# Interface substitutions in a minibinder for glutaredoxin-4

The starting design is a helical minibinder of 71 residues, modelled against the glutaredoxin domain of monothiol glutaredoxin-4 from Schizosaccharomyces pombe. All structures and binding outcomes described here come from computation, not experiment.

Target sequence: NERLSTLTNAHNVMLFLKGTPSEPACGFSRKLVGLLREQNVQYGFFNILADDSVRQGLKVFSDWPTFPQLYIKGEFVGGLDIVSEMIENGELQEMLPN

Starting binder sequence: SEEERRELFRLFEAMNDHVEEAESGDELARRMGISRERLEEVFRAEEAYVRRRLGPGGTSESLEKARRLLQ

Modelled complex:
């Protein structure tokens, strides 16, 4: 839990995905990376395929079973579908740090 | 139980991983390493979970793709 808290707080916006932003390993991760690029969002990332204990732990930590997962200021915001909706509603920009 | 929850979350993630590549419900079950019957149980459990988490009408692209394959 301390490690997961450290990782989720490592950047103001933190993306946990399968693969990397330059080489996403699944379609859902690729779509979220694209949305963040479109919104010009700066973020840190972690490739959960590189560390299974982080992968499994984050599912419990967020109470959400799939990836990608987006965290803002250390709090779980959602995955692809929730973030897409927040962008449509204009809510994502309101949550971003300056 | 917590172990059952962890197993369901593993299966939810696995369904999410394979849904774009599978061409049928039977193929999706094979890719996941479970029976078709077990896949249908997992689908209903995820459907209920997503509604609880996201509220009425809650769904996801992954869940809708799986629904089409299981028809």
């Amino acid at each position: 839990n301390e490690r997961l808290s450290t990782l989720t707080n490592a950047h103001n916006v933190m993306l946990f995905l399968k693969g990397t932003p330059s080489e996403p390993a699944c379609g859902f991760s690729r779509k979220l990376v694209g949305l963040l690029r479109e919104q010009n969002v700066q973020y840190g990332f972690f490739n959960i395929l590189a560390d299974d204990s982080v992968r499994q732990g984050l599912k419990v930590f967020s109470d959400w079973p799939t990836f990608p997962q987006l965290y803002i200021k250390g709090e779980f915001v959602g995955g692809l579908d929730i973030v897409s909706e927040m962008i449509e509603n204009g809510e994502l920009q309101e949550m971003l740090p300056n | 139980s917590e172990e059952e929850r962890r197993e369901l979350f593993r299966l939810f993630e696995a369904m999410n991983d394979h849904v774009e590549e599978a061409e049928s419900g039977d193929e999706l079950a094979r890719r996941m390493g479970i029976s078709r019957e077990r896949l249908e149980e997992v689908f209903r459990a995820e459907e209920a979970y997503v509604r609880r988490r996201l509220g009425p009408g809650g769904t996801s692209e992954s869940l809708e793709k799986a629904r089409r394959l299981l028809q």

Residues belong to the binder unless assigned to the target. On helix 1, Phe9 and Phe12 rest against target Pro65, while Glu13 and Asp17 face a basic patch formed by target Lys18, Arg55 and Lys59. Helix 3 brings Tyr49 and Arg53 to target Asp63 and Trp64, and helix 4 lies against target Phe28. Each candidate is built from, and compared with, the best design so far, called the baseline.

## Helices 1 and 3 and the target's Asp63–Pro65 loop

Candidate 1 combines Phe9→Asn with Ser60→Val. Phe9 lies against target Lys59, Asp63, Trp64 and Pro65, whereas the loop residue Ser60 only grazes target Asp81. The pair is predicted to impair binding. No reliable bound arrangement emerges, plausibly because a small amide cannot cover the surface that the phenyl ring occupies.

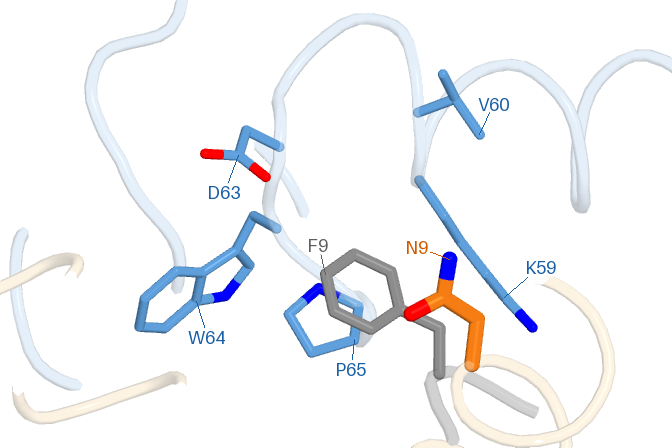
Phe9→Asn beside target Lys59, Trp64 and Pro65, with the old side chain gray, the new one orange and target residues blue. Dashes in these pictures mark polar contacts in a single prediction; the text counts only contacts that most of the models share.

Candidate 2 carries Arg10→Asp and Arg53→Val. Arg10 makes marginal contact with target Lys59. Arg53 forms a salt bridge with target Asp63, hydrogen-bonds to the target backbone at Ser62 and Asp63, and leans on target Trp64. Predicted affinity decreases, and the binder's placement becomes uncertain. Valine can make none of these polar side-chain interactions, which suggests that position 53 bears much of the cost.

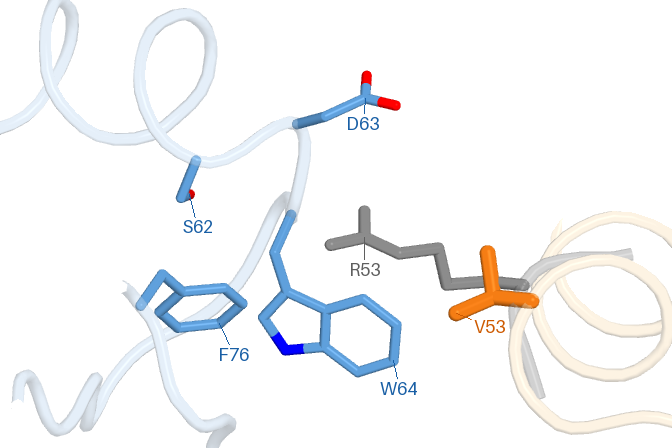
Arg53→Val with target Ser62, Asp63, Trp64 and Phe76.

In candidate 3, Phe12→Leu alters a contact with target Pro65, and Glu13→Trp replaces a carboxylate that pairs with the target's basic patch and touches its Phe67. This candidate greatly underperforms in silico and has no dependable pose. A bulky, neutral indole probably suits the cationic site poorly, although the smaller residue at position 12 may contribute.

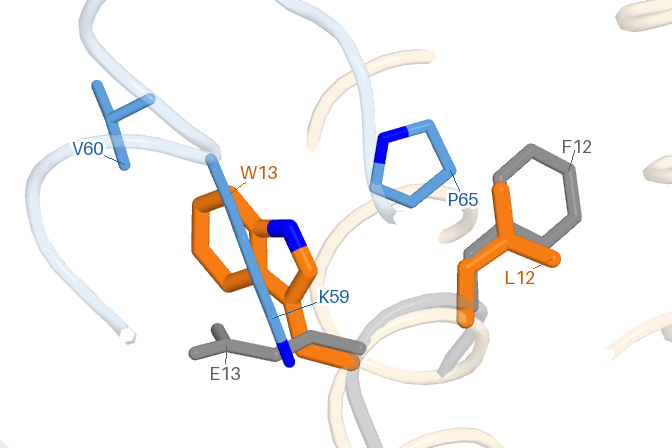
Glu13→Trp and Phe12→Leu near target Lys59, Val60 and Pro65, with the old binder overlaid on the new pose.

Candidate 4 introduces Phe9→Leu, His18→Leu and Arg53→Tyr. Phe9 and Arg53 both engage target Asp63 and Trp64, while His18 has no persistent partner. The combination is predicted to be severely damaging. The complex is too uncertain to assign new contacts, but changing two residues that hold the same target loop is a likely cause. The starting design remains the baseline.

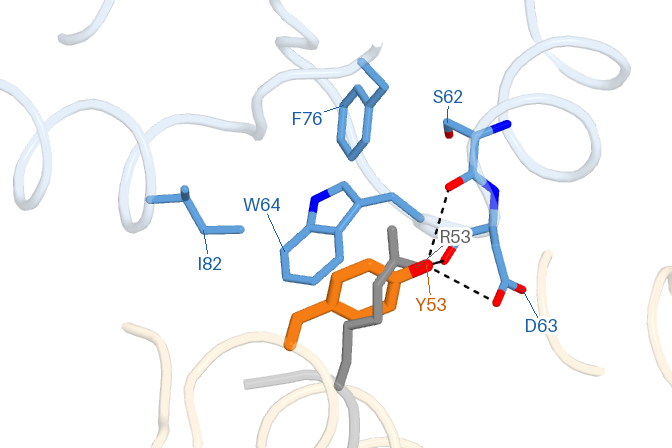
Arg53→Tyr among target Ser62, Asp63, Trp64, Phe76 and Ile82.

## Around target Trp64, Pro65 and Thr66

Candidate 5 pairs Glu23→Arg, at a loop position without stable target contact, with Ser60→Thr, where serine skims target Asp81. Predicted affinity increases, and both substitutions enter the baseline. Thr60 sits against target Trp64 and Asp81, and Leu54 now also reaches that tryptophan. Because Arg23 stays unengaged, snugger packing from threonine's added methyl group is the more likely explanation, though it is not tested alone.

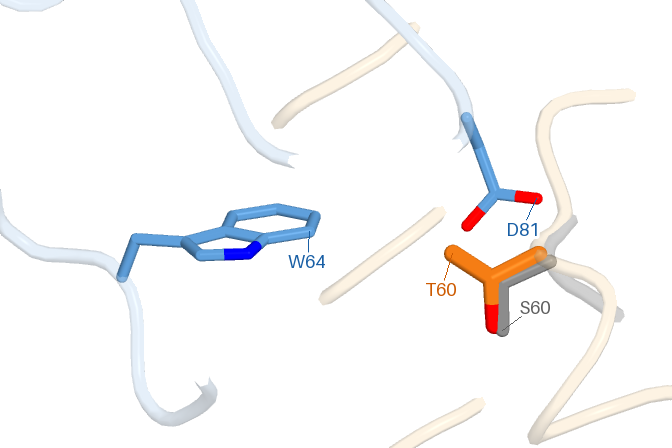
Ser60→Thr with target Trp64 and Asp81.

Candidate 6 makes Tyr49→Lys and Arg53→His in helix 3. Both original residues contact target Trp64; the tyrosine hydrogen-bonds to target Asp63, and the arginine pairs with its charge. Predicted affinity decreases sharply. Lys49 forms its own salt bridge to target Asp63 but leaves the tryptophan, while His53 keeps only the tryptophan contact. Moving the positive charge apparently fails to replace arginine's combination of ion pairing and backbone hydrogen bonding.

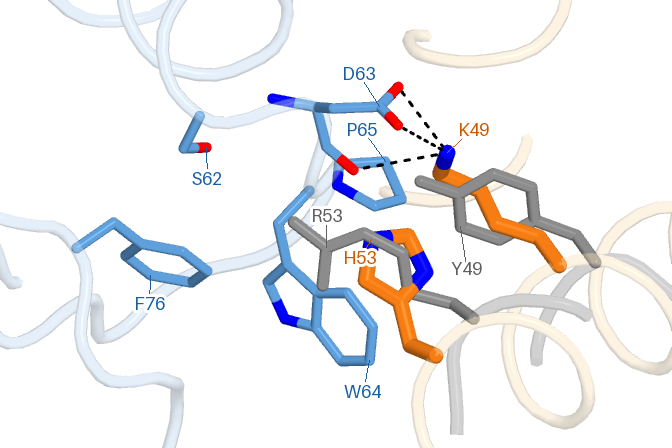
Tyr49→Lys and Arg53→His beside target Ser62, Asp63, Trp64 and Pro65.

Candidate 7 joins Phe9→Leu to Asn16→Arg. Phe9 spans target Lys59 and the Asp63–Pro65 loop, and Asn16 touches target Phe28 and Thr66. The substitutions are predicted to impair binding greatly, leaving no well-defined complex. Leucine may lack the necessary flat surface, arginine may crowd a site near the target's basic patch, or both.

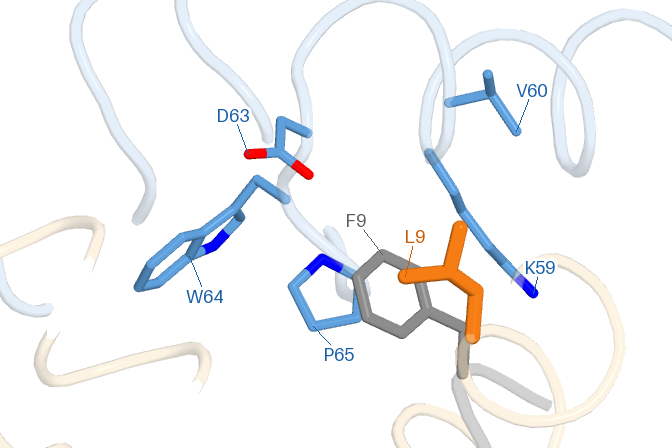
Phe9→Leu with target Lys59, Val60, Asp63, Trp64 and Pro65.

Candidate 8 contains Glu46→Phe and Tyr49→His. Glu46 has no lasting target contact, whereas Tyr49 rests on target Trp64 and bonds to both the side chain and backbone of target Asp63. The candidate outperforms the baseline in silico and replaces it. Phe46 settles against target Pro65, and His49 retains just the backbone hydrogen bond. Aromatic rings pack well against proline, so the added nonpolar contact may outweigh what is lost with tyrosine.

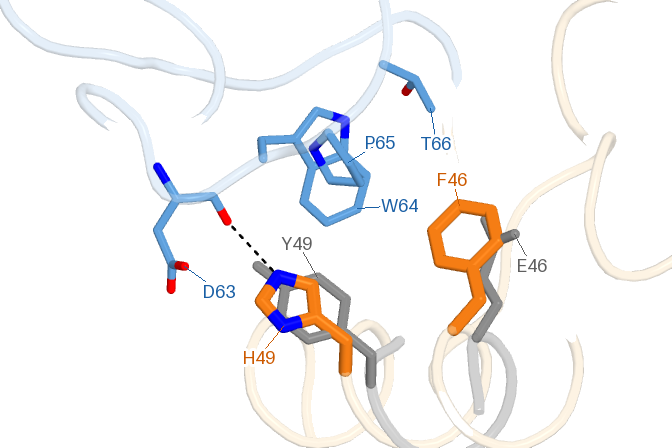
Tyr49→His and Glu46→Phe along target Asp63, Trp64, Pro65 and Thr66.

## The target's basic patch and Phe28

Candidate 9 combines Glu13→Asp, Asn16→Ser and Ser62→Glu. Glu13 engages the target's basic patch and Phe67, Asn16 meets target Phe28 and Thr66, and Ser62 also touches target Phe28. The set is predicted to be advantageous and is carried forward. Asp13 preserves the salt bridges, Ser16 hydrogen-bonds to target Lys18, and Glu62 hydrogen-bonds to target Thr66. These added bonds may offset the approach of Glu62 to the like-charged target Asp81, but no single substitution can be credited.

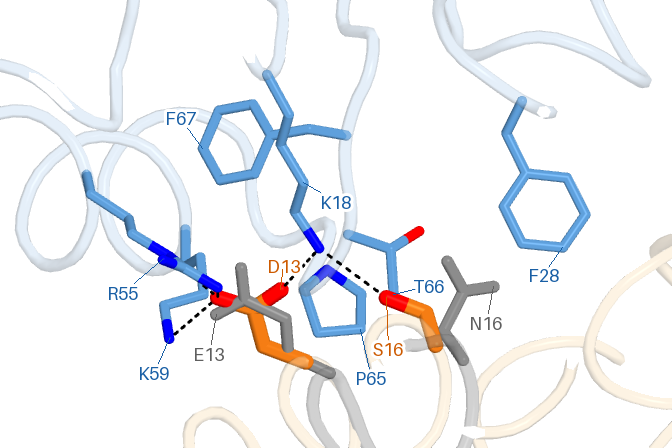
Glu13→Asp and Asn16→Ser with target Lys18, Phe28, Arg55, Lys59 and Thr66.

Candidate 10 neutralizes two acids through Asp17→Gln and Glu61→Asn. Asp17 pairs with target Lys18 and Arg55; Glu61 pairs with target Lys31 and contacts target Phe28 and Asp81. The result underperforms in silico. Gln17 holds only a hydrogen bond to target Lys18, and Asn61 engages only target Asp81. Hydrogen bonds seem not to repay the lost charge complementarity at one or both sites.

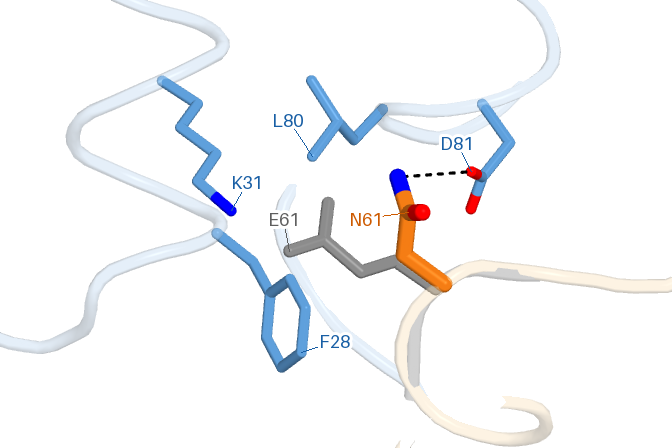
Glu61→Asn near target Phe28, Lys31, Leu80 and Asp81.

## Helices 3 and 4 and the interface periphery

In candidate 11, Phe46→Trp enlarges the ring lying on target Pro65 and Thr66, and Leu54→Ile reshapes the side chain against target Trp64 and Ile82. Predicted affinity is essentially unchanged, so the baseline stands. Ile54 keeps both partners, suggesting that either aliphatic shape fits. Trp46 only brushes its site, a loss perhaps balanced by new contacts elsewhere, such as Phe9 with target Val60.

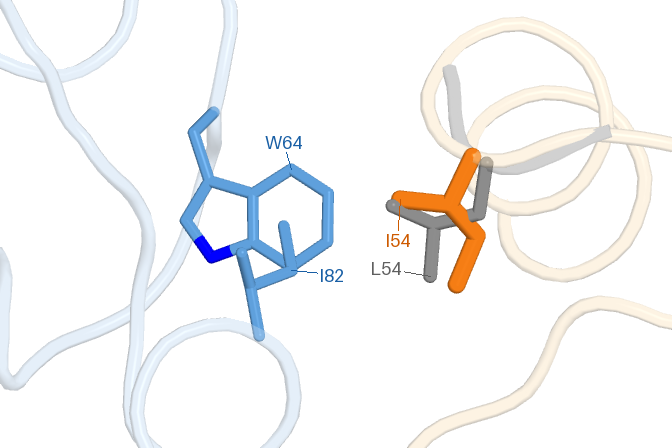
Leu54→Ile with target Trp64 and Ile82.

Candidate 12 carries Glu4→Arg, Thr59→Met and Glu61→Ser. Glu4 has no regular target partner, Thr59 grazes target Asp81, and Glu61 forms the salt bridge to target Lys31. The substitutions are predicted to be tolerated, without a gain, and are not retained. Arg4 and Met59 make no lasting contact. Ser61 gives up the salt bridge but adds a hydrogen bond to target Asp81 and removes a like charge near it, which may be an even trade.

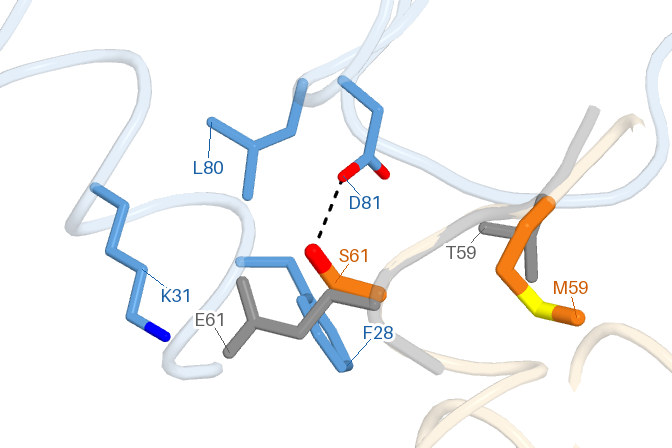
Glu61→Ser and Thr59→Met with target Phe28, Lys31, Leu80 and Asp81.

Candidate 13 makes His18→Asn in helix 1 and Glu27→Asp in helix 2, where neither residue consistently touches the target. The pair is predicted to improve binding slightly and joins the baseline. The new side chains are likewise unengaged. Elsewhere, Glu62 gains packing against target Thr66 and Ser16 loses its bond to target Lys18, shifts that do not clearly explain the small gain.

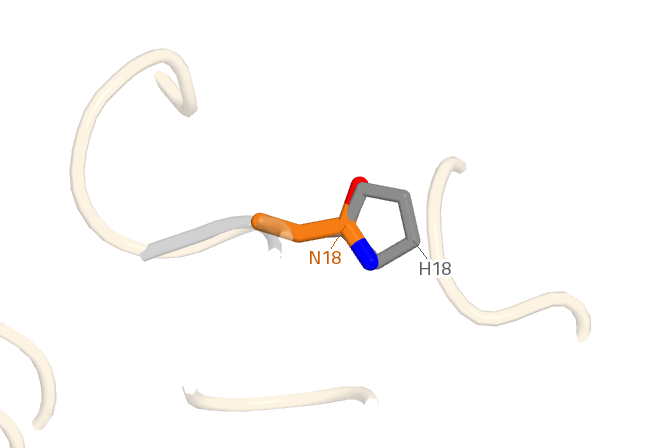
His18→Asn, with no target residue near enough to be drawn.

Candidate 14 couples Leu54→Asp with Lys65→Tyr. Leu54 lies against target Trp64 and Ile82, and Lys65 against target Phe28. A large decrease in predicted affinity follows. Tyr65 maintains its contact, but Asp54 scarcely reaches target Ile82, and neighboring Arg53 loses its hydrogen bonds to the target backbone. A short, charged side chain on this hydrophobic surface probably sacrifices packing and unsettles the adjacent polar contacts.

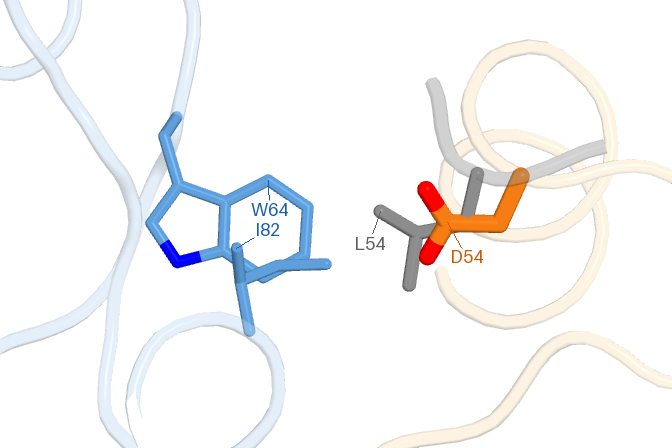
Leu54→Asp beside target Trp64 and Ile82.

Candidate 15 shortens two helix 4 side chains through Glu61→Ser and Lys65→Ala. Both original residues touch target Phe28, and Glu61 also pairs with target Lys31. In silico, the candidate performs about as well as the baseline, which is kept. Ser61 again hydrogen-bonds to target Asp81, and Ala65 disengages. The salt bridge thus appears replaceable, which points tentatively to position 17 as the source of the loss in candidate 10.

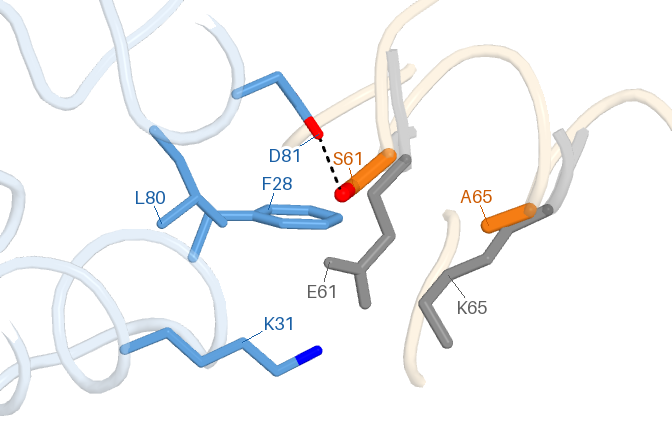
Glu61→Ser and Lys65→Ala near target Phe28, Lys31, Leu80 and Asp81.

## The complete interface

The best design overall is candidate 13, which has a confidently modelled interface and far outperforms the starting design in silico. It carries Glu13→Asp, Asn16→Ser, His18→Asn, Glu23→Arg, Glu27→Asp, Glu46→Phe, Tyr49→His, Ser60→Thr and Ser62→Glu.

Final binder sequence: SEEERRELFRLFDAMSDNVEEARSGDDLARRMGISRERLEEVFRAFEAHVRRRLGPGGTTEELEKARRLLQ

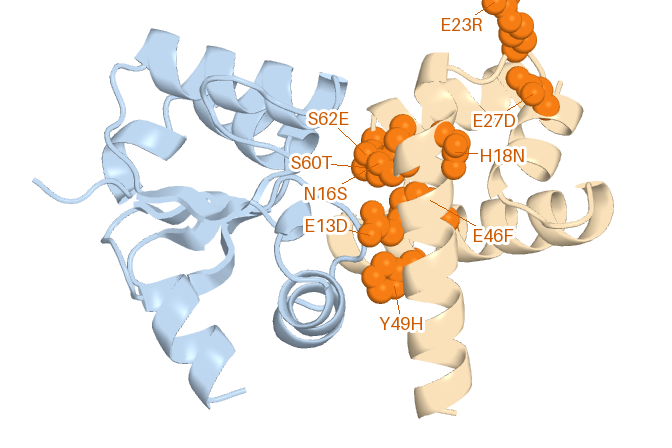
The final complex, with the target pale blue, the binder pale orange and side chains that differ from the start as orange spheres.

Because every candidate changes several residues, preferences at single positions are inferences. The predictions favor nonpolar cover around target Trp64, Pro65 and Ile82: phenylalanine at binder positions 9 and 12, an aromatic ring at 46, leucine or isoleucine at 54 and threonine at 60. They also favor Arg53 and a hydrogen-bond donor such as His49 at target Asp63, and acids at 13 and 17 facing the target's basic patch. A small polar residue at 16 and glutamate at 62 suit the region around target Thr66, while positions 61 and 65 accept serine and alanine.

The predictions disfavor designs that remove the ring at 9, replace Arg53, neutralize the acids at 13 or 17, or put a carboxylate at the hydrophobic position 54.